Editing a nanobody against an OmpH family protein from Leucothrix

The starting design is a 112-residue nanobody that rests against a mostly helical patch of its target, an OmpH family outer membrane protein from Leucothrix. All structures and binding effects described here come from computer prediction, not from laboratory measurement.

Target sequence: MLYRSLSVAIIVLLSWFTYASMQSNQQIKQQLSLLQSQFGQNVEPLVEKQLLMNEQMEQIRAYMTKQDQIAKEKKKVEASLSRQKQITALYATYSKVLKADALRGAKKYPEASALLKGTKKEIWKAGDLYKEHQKSLRGLMQTIDALVNAWNAKDGSKNAAKVYNTLDKVLQDKSK

Starting nanobody sequence: EVQLVESGGGLVQAGGSLRLSCVASGISFFPKATAWYRQPPGNERDWVATIHRSVTAYADSVKGRFTVSRDNAKNTLYLQMNSLEPEDTATYYCWDKFNAIWGQGTLVTVSS

The predicted pose of the binder on its target:
């Protein structure tokens, strides 16, 4: 009698522990599923946004690199243009010296001397551009002054050949 | 003997074109500065254009209309005259400053 009651009590207790353990396990699975869902909702969108931002940063870097290249090309073109303007200005000065010498030959001395005197500034500045020719170019200041004085005194016996020949030599020199 | 011979002159209507030539013998045009002059009827000789090596200069009255050039192999100086006006009527001369020599001239007449 007592032996049978003890066996039944043990079976009931074991059944109770088994049932309670199964309920706890189901609650843990539900909580894990909820946490996995919250993790996917909160973290995966941030990873996707980070990937999109990395793509946008690559596009910005490519754009900035292209703008830097364009800026370097622009500086190179501007330097080349400035050099061509200086060469063109010296050729224009050369033509003015030829015109001044022609006016001297026509005995138009005030016009000839004024035009030749007006070339001094550009010839002086060319000495800064053509440093290998600086002495010869700046030495023309005395030559021009002597010609202007002679032509103002109506002495046309001296021509401007030294001036325009020196300018020609400077402009033909490819080592500039 | 040094000689300069101009050619290519004639009668042309206003707005027309002519090309003058000056052939040198006994001297070389290159590399010297050489020039064209003109003498209108009843007036003094006026400078027209100069060429030295590759650089040119023009009188204001002809700039943009006339072009001076040189053929070194033919020892010949050229003047291309475009958009001619009656005021361009003159005898045209080539000139070598260093030898003080004029050609005989070539007459250009521009009719209105």
């Amino acid at each position: 009698m007592l032996y049978r009651s003890l066996s039944v009590a043990i079976i009931v207790l074991l059944s109770w522990f088994t049932y309670a353990s199964m309920q706890s396990n189901q609650q843990i699975k539900q909580q894990l599923s909820l946490l996995q869902s919250q993790f996917g909702q909160n973290v995966e969108p941030l990873v996707e946004k980070q990937l999109l931002m990395n793509e946008q940063m690559e596009q910005i870097r490519a754009y900035m690199t292209k703008q830097d290249q364009i800026a370097k090309e622009k500086k190179k073109v501007e330097a080349s243009l400035s050099r061509q303007k200086q060469i063109t200005a010296l050729y224009a000065t050369y033509s003015k010296v030829l015109k001044a010498d022609a006016l001297r030959g026509a005995k138009k001395y005030p016009e000839a001397s004024a035009l030749l005197k007006g070339t001094k500034k550009e010839i002086w500045k060319a000495g800064d551009l053509y440093k290998e020719h600086q002495k010869s170019l700046r030495g023309l200041m005395q030559t021009i002054d002597a010609l202007v004085n002679a032509w103002n005194a109506k002495d046309g016996s001296k021509n401007a050949a030294k001036v325009y020949n020196t300018l020609d030599k400077v402009l033909q020199d490819k080592s500039k | 003997e040094v000689q300069l011979v101009e050619s290519g002159g004639g009668l042309v209507q206003a707005g027309g074109s002519l090309r003058l030539s000056c052939v040198a013998s006994g001297i070389s045009f290159f590399p010297k500065a050489t020039a064209w002059y003109r003498q209108p009827p009843g007036n003094e000789r006026d400078w027209v254009a100069t060429i030295h090596r590759s650089v040119t200069a023009y009188a204001d009255s002809v700039k943009g209309r006339f072009t001076v050039s040189r053929d070194n192999a033919k020892n010949t100086l050229y003047l291309q005259m475009n958009s001619l006006e009656p005021e361009d009527t003159a005898t045209y001369y080539c000139w070598d400053k260093f030898n003080a020599i004029w050609g005989q001239g070539t007459l250009v007449t521009v009719s209105s």

Residues are numbered sequentially along each chain, not by an antibody scheme. The binder's CDR2 loop makes most of the contacts, lying along the target's helix from Tyr91 to Lys99 and reaching across to Tyr164, Asn165 and Asp168. In the framework, Trp47 rests on the target's Lys99 and Ala102, and Asp60 forms a salt bridge with Lys99. Ala33 of CDR1 touches the target's Tyr164, and Lys97 of CDR3 pairs with its Asp101. Each trial is compared with the working design, the best so far, which is initially this one.

In the V55H variant, the binder's predicted hold on the target is weaker. Val55 of CDR2 nestles among the target's Tyr91, Tyr94, Ser95 and Leu98. With histidine there, the binder has no reliable placement, perhaps because a larger, polar ring suits this mostly nonpolar site poorly.

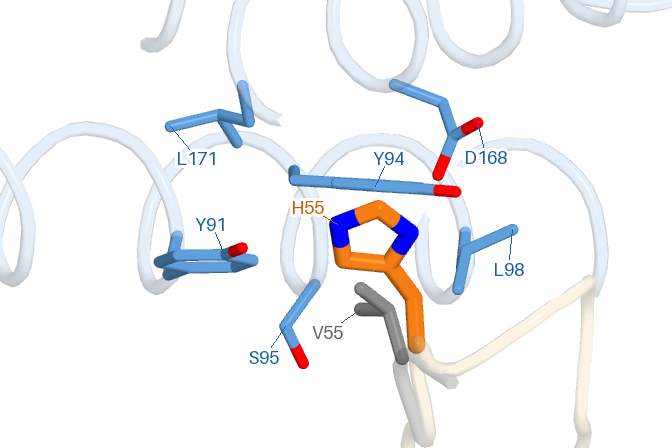
V55H overlaid on the earlier pose near the target's Tyr91, Tyr94, Ser95 and Leu98, with the old side chain gray, the new one orange and target residues blue. In every panel, a dashed line is a polar contact in that particular model; the text counts only contacts that most of the models share.

If we introduce V55I/A57S/K97G, the prediction is looser binding. These edits enlarge Val55, add a hydroxyl where Ala57 meets the target's Leu98 and Lys99, and remove the lysine that pairs with its Asp101. The complex becomes uncertain, and no single edit can be blamed.

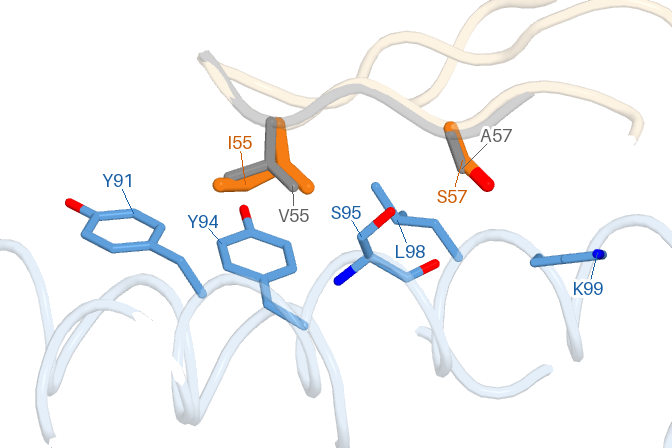
V55I and A57S overlaid on the earlier pose, along the target's Tyr91, Tyr94, Ser95, Leu98 and Lys99.

Taken on its own, V55F is predicted to disfavor binding. Phenylalanine is nonpolar like valine, yet gives no dependable binding geometry. Hydrophobicity alone is evidently not enough beside the target's two tyrosines, and the ring may be too bulky.

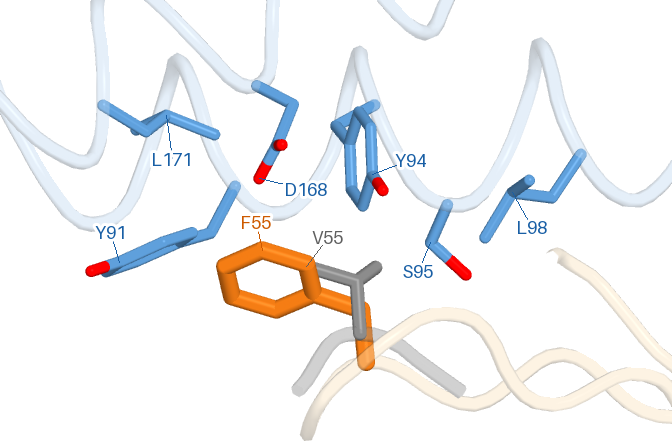
V55F with the target's Tyr91, Tyr94, Ser95 and Leu98.

In the R53Q variant, the modelled hold is weaker. Arg53 of CDR2 lies against the target's Asp168 and forms a salt bridge with it. Glutamine can donate hydrogen bonds but has no charge, which may be why the binder's position becomes uncertain.

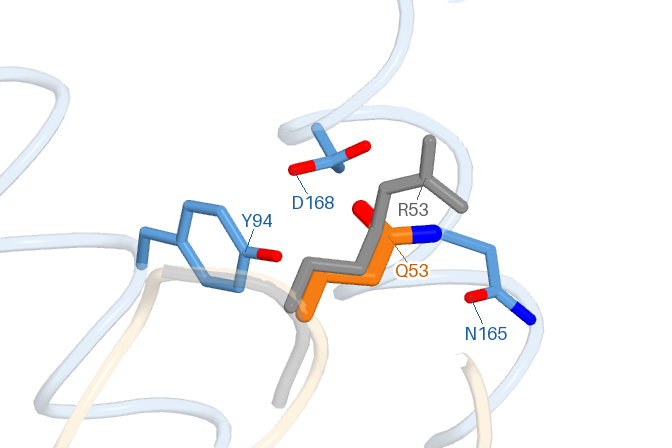
R53Q overlaid on the earlier pose, near the target's Asn165 and Asp168.

With H52Y, we see looser binding in the prediction. His52 of CDR2 spans two target helices, hydrogen bonding to Tyr94 and Asn165 while touching Leu98 and Tyr164. No clear arrangement emerges with tyrosine, which is longer and probably cannot reproduce the bonds of histidine's ring nitrogens.

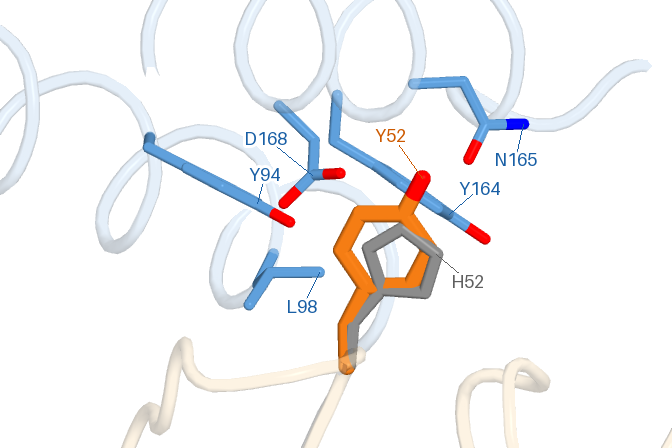
H52Y overlaid on the earlier pose, among the target's Tyr94, Leu98, Tyr164 and Asn165.

By itself, R53Y appears to disfavor binding in the model. Tyrosine offers a broad surface and a hydroxyl but, like glutamine, cannot form a salt bridge with the target's Asp168. The binder again lacks a reliable placement.

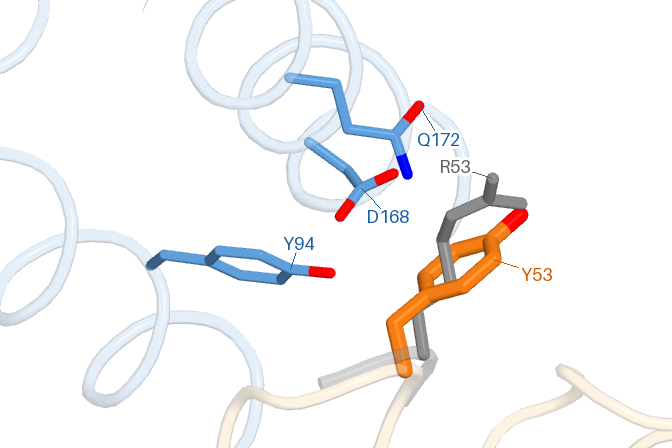
R53Y with the target's Tyr94, Asp168 and Gln172.

In the T50N/R53G/A57I variant, the computed hold is weaker. Thr50 of CDR2, which only grazes the target's Leu98 and Ala102, becomes more polar, the arginine side chain disappears, and position 57 grows. The docking is unresolved. Loss of the Asp168 salt bridge is a plausible cause, though the edits cannot be separated.

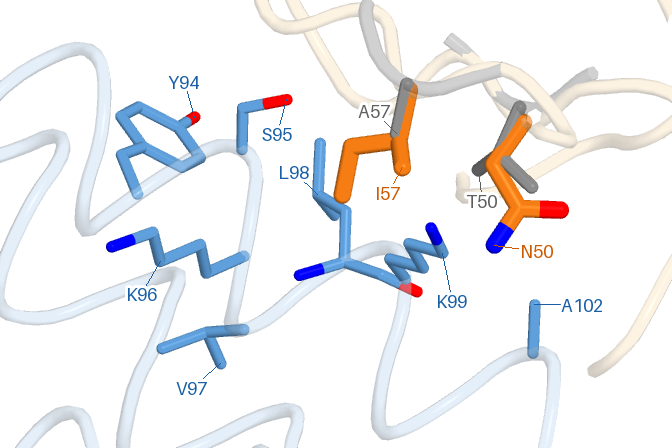
T50N and A57I overlaid on the earlier pose, beside the target's Leu98, Lys99 and Ala102.

If we introduce V55A, we can expect looser binding. Alanine lacks two of valine's methyl groups and presumably covers too little of the target's Tyr91, Tyr94 and Leu98. As with the larger replacements, no trustworthy complex results, suggesting that this site is particular about size and shape.

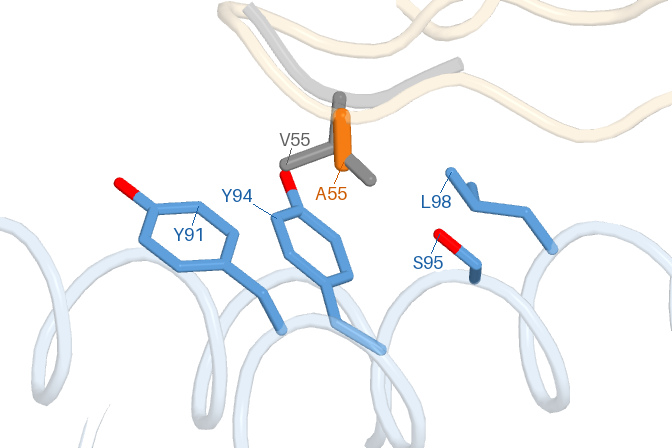
V55A facing the target's Tyr91, Tyr94, Ser95 and Leu98.

Taken alone, K97V is computed to disfavor binding. The binder's Lys97 pairs with the target's Asp101 but also lies near the like charge of its Arg104. Valine removes both attraction and repulsion, and the binder's position becomes uncertain. A nonpolar side chain probably has little to offer these charged neighbors.

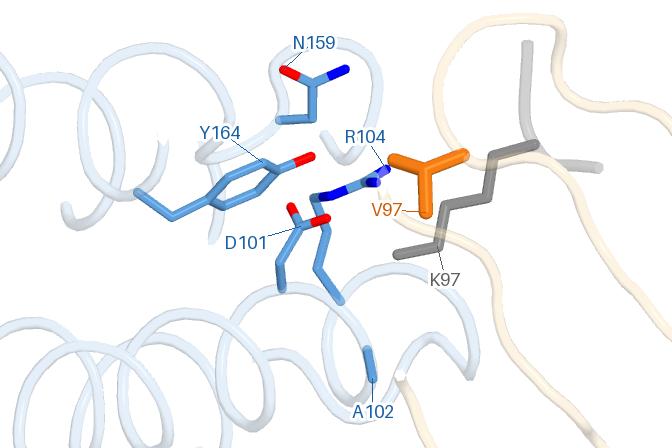
K97V near the target's Asp101, Arg104 and Tyr164.

In the T50M variant, the predicted hold is weaker. Methionine could in principle extend threonine's light contact with the target's Leu98 and Ala102, but the model finds no convincing fit. There may be little room for a long side chain here.

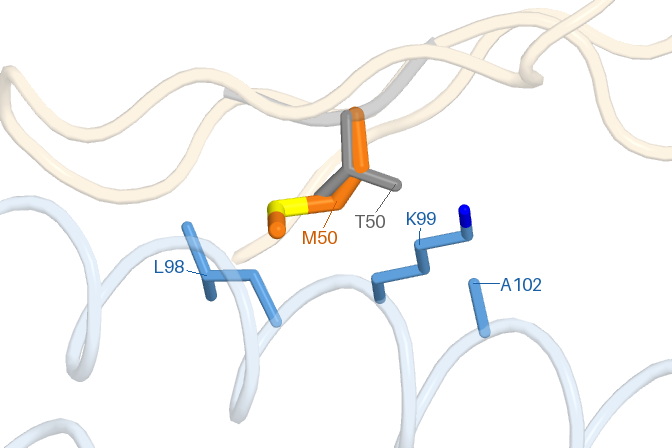
T50M overlaid on the earlier pose, beside the target's Leu98, Lys99 and Ala102.

If we introduce F98E, the model shows tighter binding. The binder's Phe98, in CDR3, has no steady contact with the target, and glutamate only brushes Tyr164. The clearer changes are in the framework: Tyr37 now hydrogen bonds to the backbone of the target's Ala102 and rests on Ala106, while Asp46 forms a salt bridge with the target's Lys108. The benefit may therefore be indirect, through how the whole binder sits. This variant becomes the working design.

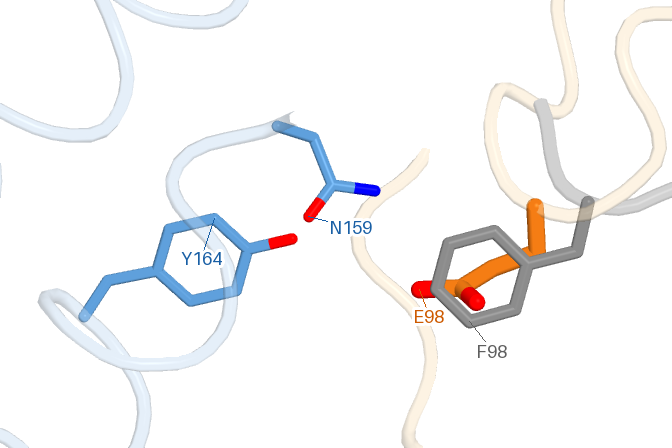
F98E with the target's Asn159 and Tyr164.

As a single edit, K97N is predicted to favor binding strongly. The salt bridge to the target's Asp101 gives way to hydrogen bonds with Asp101, Arg104 and Tyr164, and the binder's Tyr37 also settles against the target's Gly105. Asparagine's neutral amide both donates and accepts hydrogen bonds, so it can serve an acidic and a basic neighbor at once. That likely explains its advantage over lysine, and valine and glycine have no such group, although they were tried before F98E was present. K97N joins the working design.

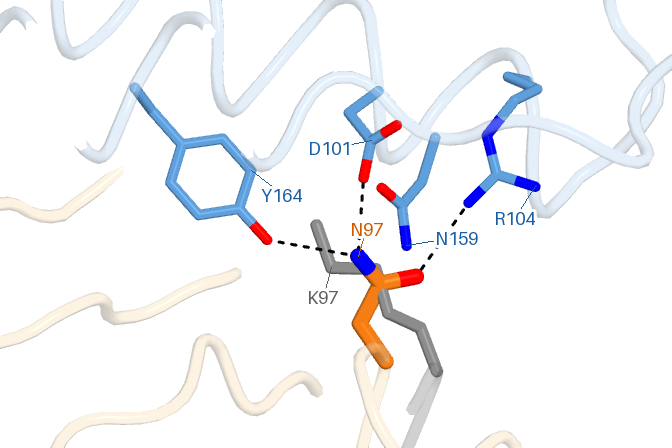
K97N among the target's Asp101, Arg104, Asn159 and Tyr164.

In the A33L/S54R/V55K variant, the modelled hold is weaker. Leucine at 33 touches the target's Tyr164 as alanine does, and position 54 in CDR2 makes no steady contact before or after. Lys55 keeps contact with the target's Tyr94 and Leu98 and hydrogen bonds to Ser95, but loses Tyr91. The backbone of the binder's Thr56 also loses its hydrogen bond to Ser95. New contacts from His52 and Asn97 apparently do not compensate. A disturbed fit around position 55 would agree with earlier trials, but is not isolated here.

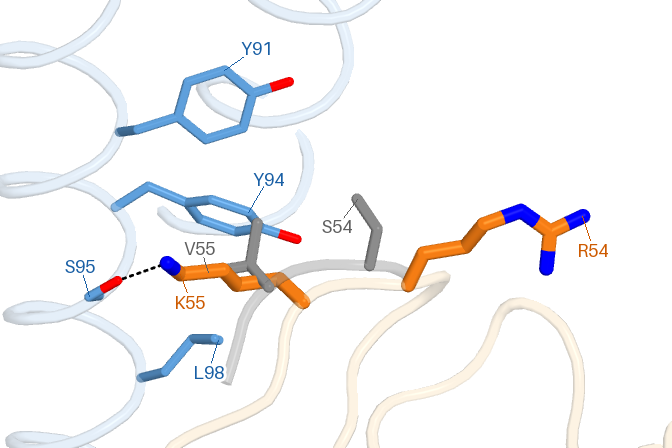
S54R and V55K near the target's Tyr91, Tyr94, Ser95 and Leu98.

Introducing F29L/F30E/A100Q gives tighter predicted binding. Positions 29 and 30 of CDR1 make no steady contact with the target before or after. In CDR3, Gln100 just reaches the target's Ser157, where alanine has no lasting contact. These contacts do not explain the gain, and no one edit can take the credit. All three enter the working design.

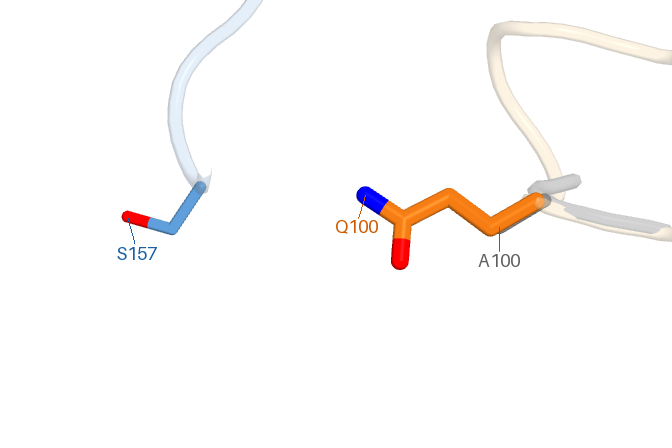
A100Q beside the target's Ser157.

Taken together, H52L/R53H/A57I is predicted to disfavor binding strongly. Leu52 still lies against the target's Tyr94, Leu98 and Tyr164, but cannot make histidine's hydrogen bonds to Tyr94 and Asn165. His53 offers the target's Asp168 a hydrogen bond in place of a salt bridge. Ile57 spreads from the target's Lys99 onto Ser95 and Leu98, while the binder's Thr50 loses Leu98 and its Val55 and Thr56 lose Ser95. CDR3 gains contacts with the target's Asn159 and Asn165, but these seem a poor exchange for CDR2's polar anchors.

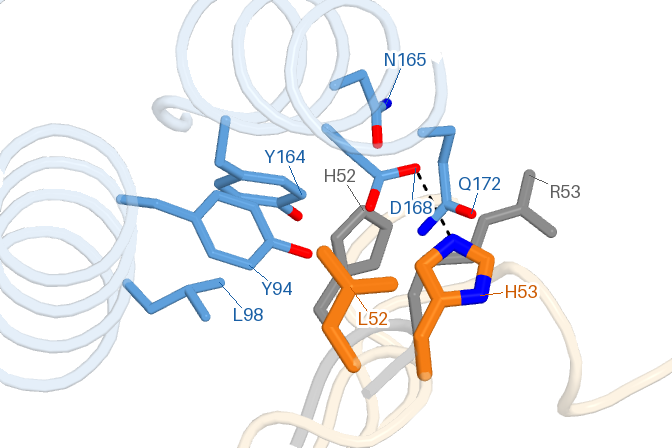
H52L and R53H with the target's Tyr94, Leu98, Tyr164, Asn165 and Asp168.

In the A57V variant, the predicted hold is about the same. Valine touches the target's Ser95 and Leu98 instead of Lys99, and Thr50, Val55 and Thr56 lose the same contacts as in the preceding trial. Meanwhile Tyr37 gains packing on the target's Ala102, and Asn97 and Gln100 gain hydrogen bonds to its Asn159 and Ser157. Gains and losses seem to cancel, and the working design keeps Ala57. This suggests that the preceding trial's large drop owes more to positions 52 and 53.

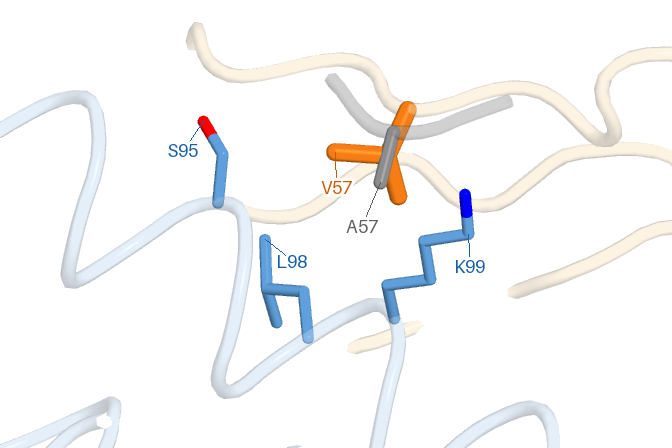
A57V beside the target's Ser95, Leu98 and Lys99.

If we introduce H52L/T56N/E98I, the prediction is much looser binding. The edits remove His52's hydrogen bonding ring, alter the residue whose backbone bonds to the target's Ser95, and replace Glu98, which in the working design now hydrogen bonds to the target's Tyr164. The binder has no reliable placement. Both large drops include H52L, which implicates it without isolating it.

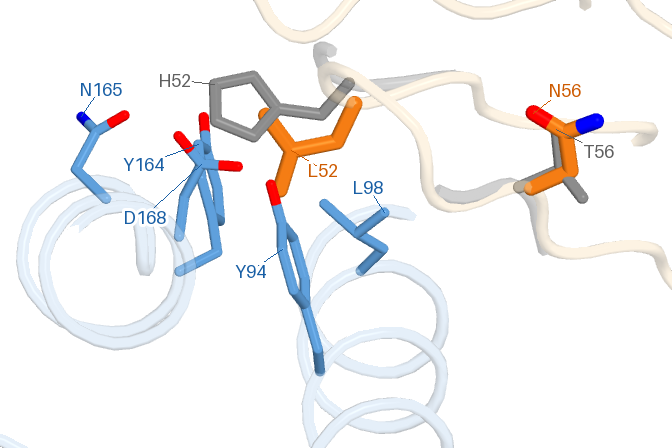
H52L and T56N overlaid on the earlier pose, near the target's Tyr94, Leu98, Tyr164 and Asn165.

The best design overall carries F29L/F30E/K97N/F98E/A100Q. It is predicted to bind far better than the start, with a confidently modelled interface and an unchanged CDR2.

Final nanobody sequence: EVQLVESGGGLVQAGGSLRLSCVASGISLEPKATAWYRQPPGNERDWVATIHRSVTAYADSVKGRFTVSRDNAKNTLYLQMNSLEPEDTATYYCWDNENQIWGQGTLVTVSS

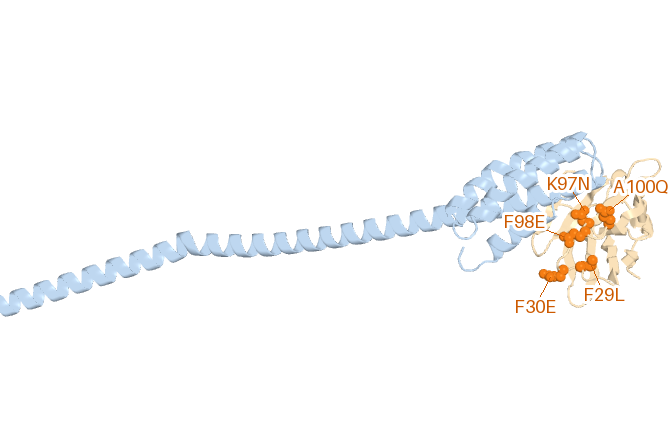
The final complex, with the target pale blue, the binder pale orange and side chains that differ from the start as orange spheres.

Against this target, the predictions favor a CDR2 with histidine at 52 to link the target's Tyr94 and Asn165, a positive arginine at 53 for its Asp168, and a compact valine at 55 against its Tyr91, Tyr94 and Leu98. Threonine is preferred to methionine at 50, while 57 accepts alanine or valine. In CDR3 they favor a neutral amide at 97, shared among the target's Asp101, Arg104 and Tyr164, and glutamate over phenylalanine at 98. The framework completes the interface, with Tyr37 and Trp47 lying along the target's helix and the acidic Asp46 and Asp60 meeting its Lys108 and Lys99. The predictions argue against resizing position 55, removing the charge at 53, replacing the histidine at 52, and placing a positive or nonpolar side chain at 97.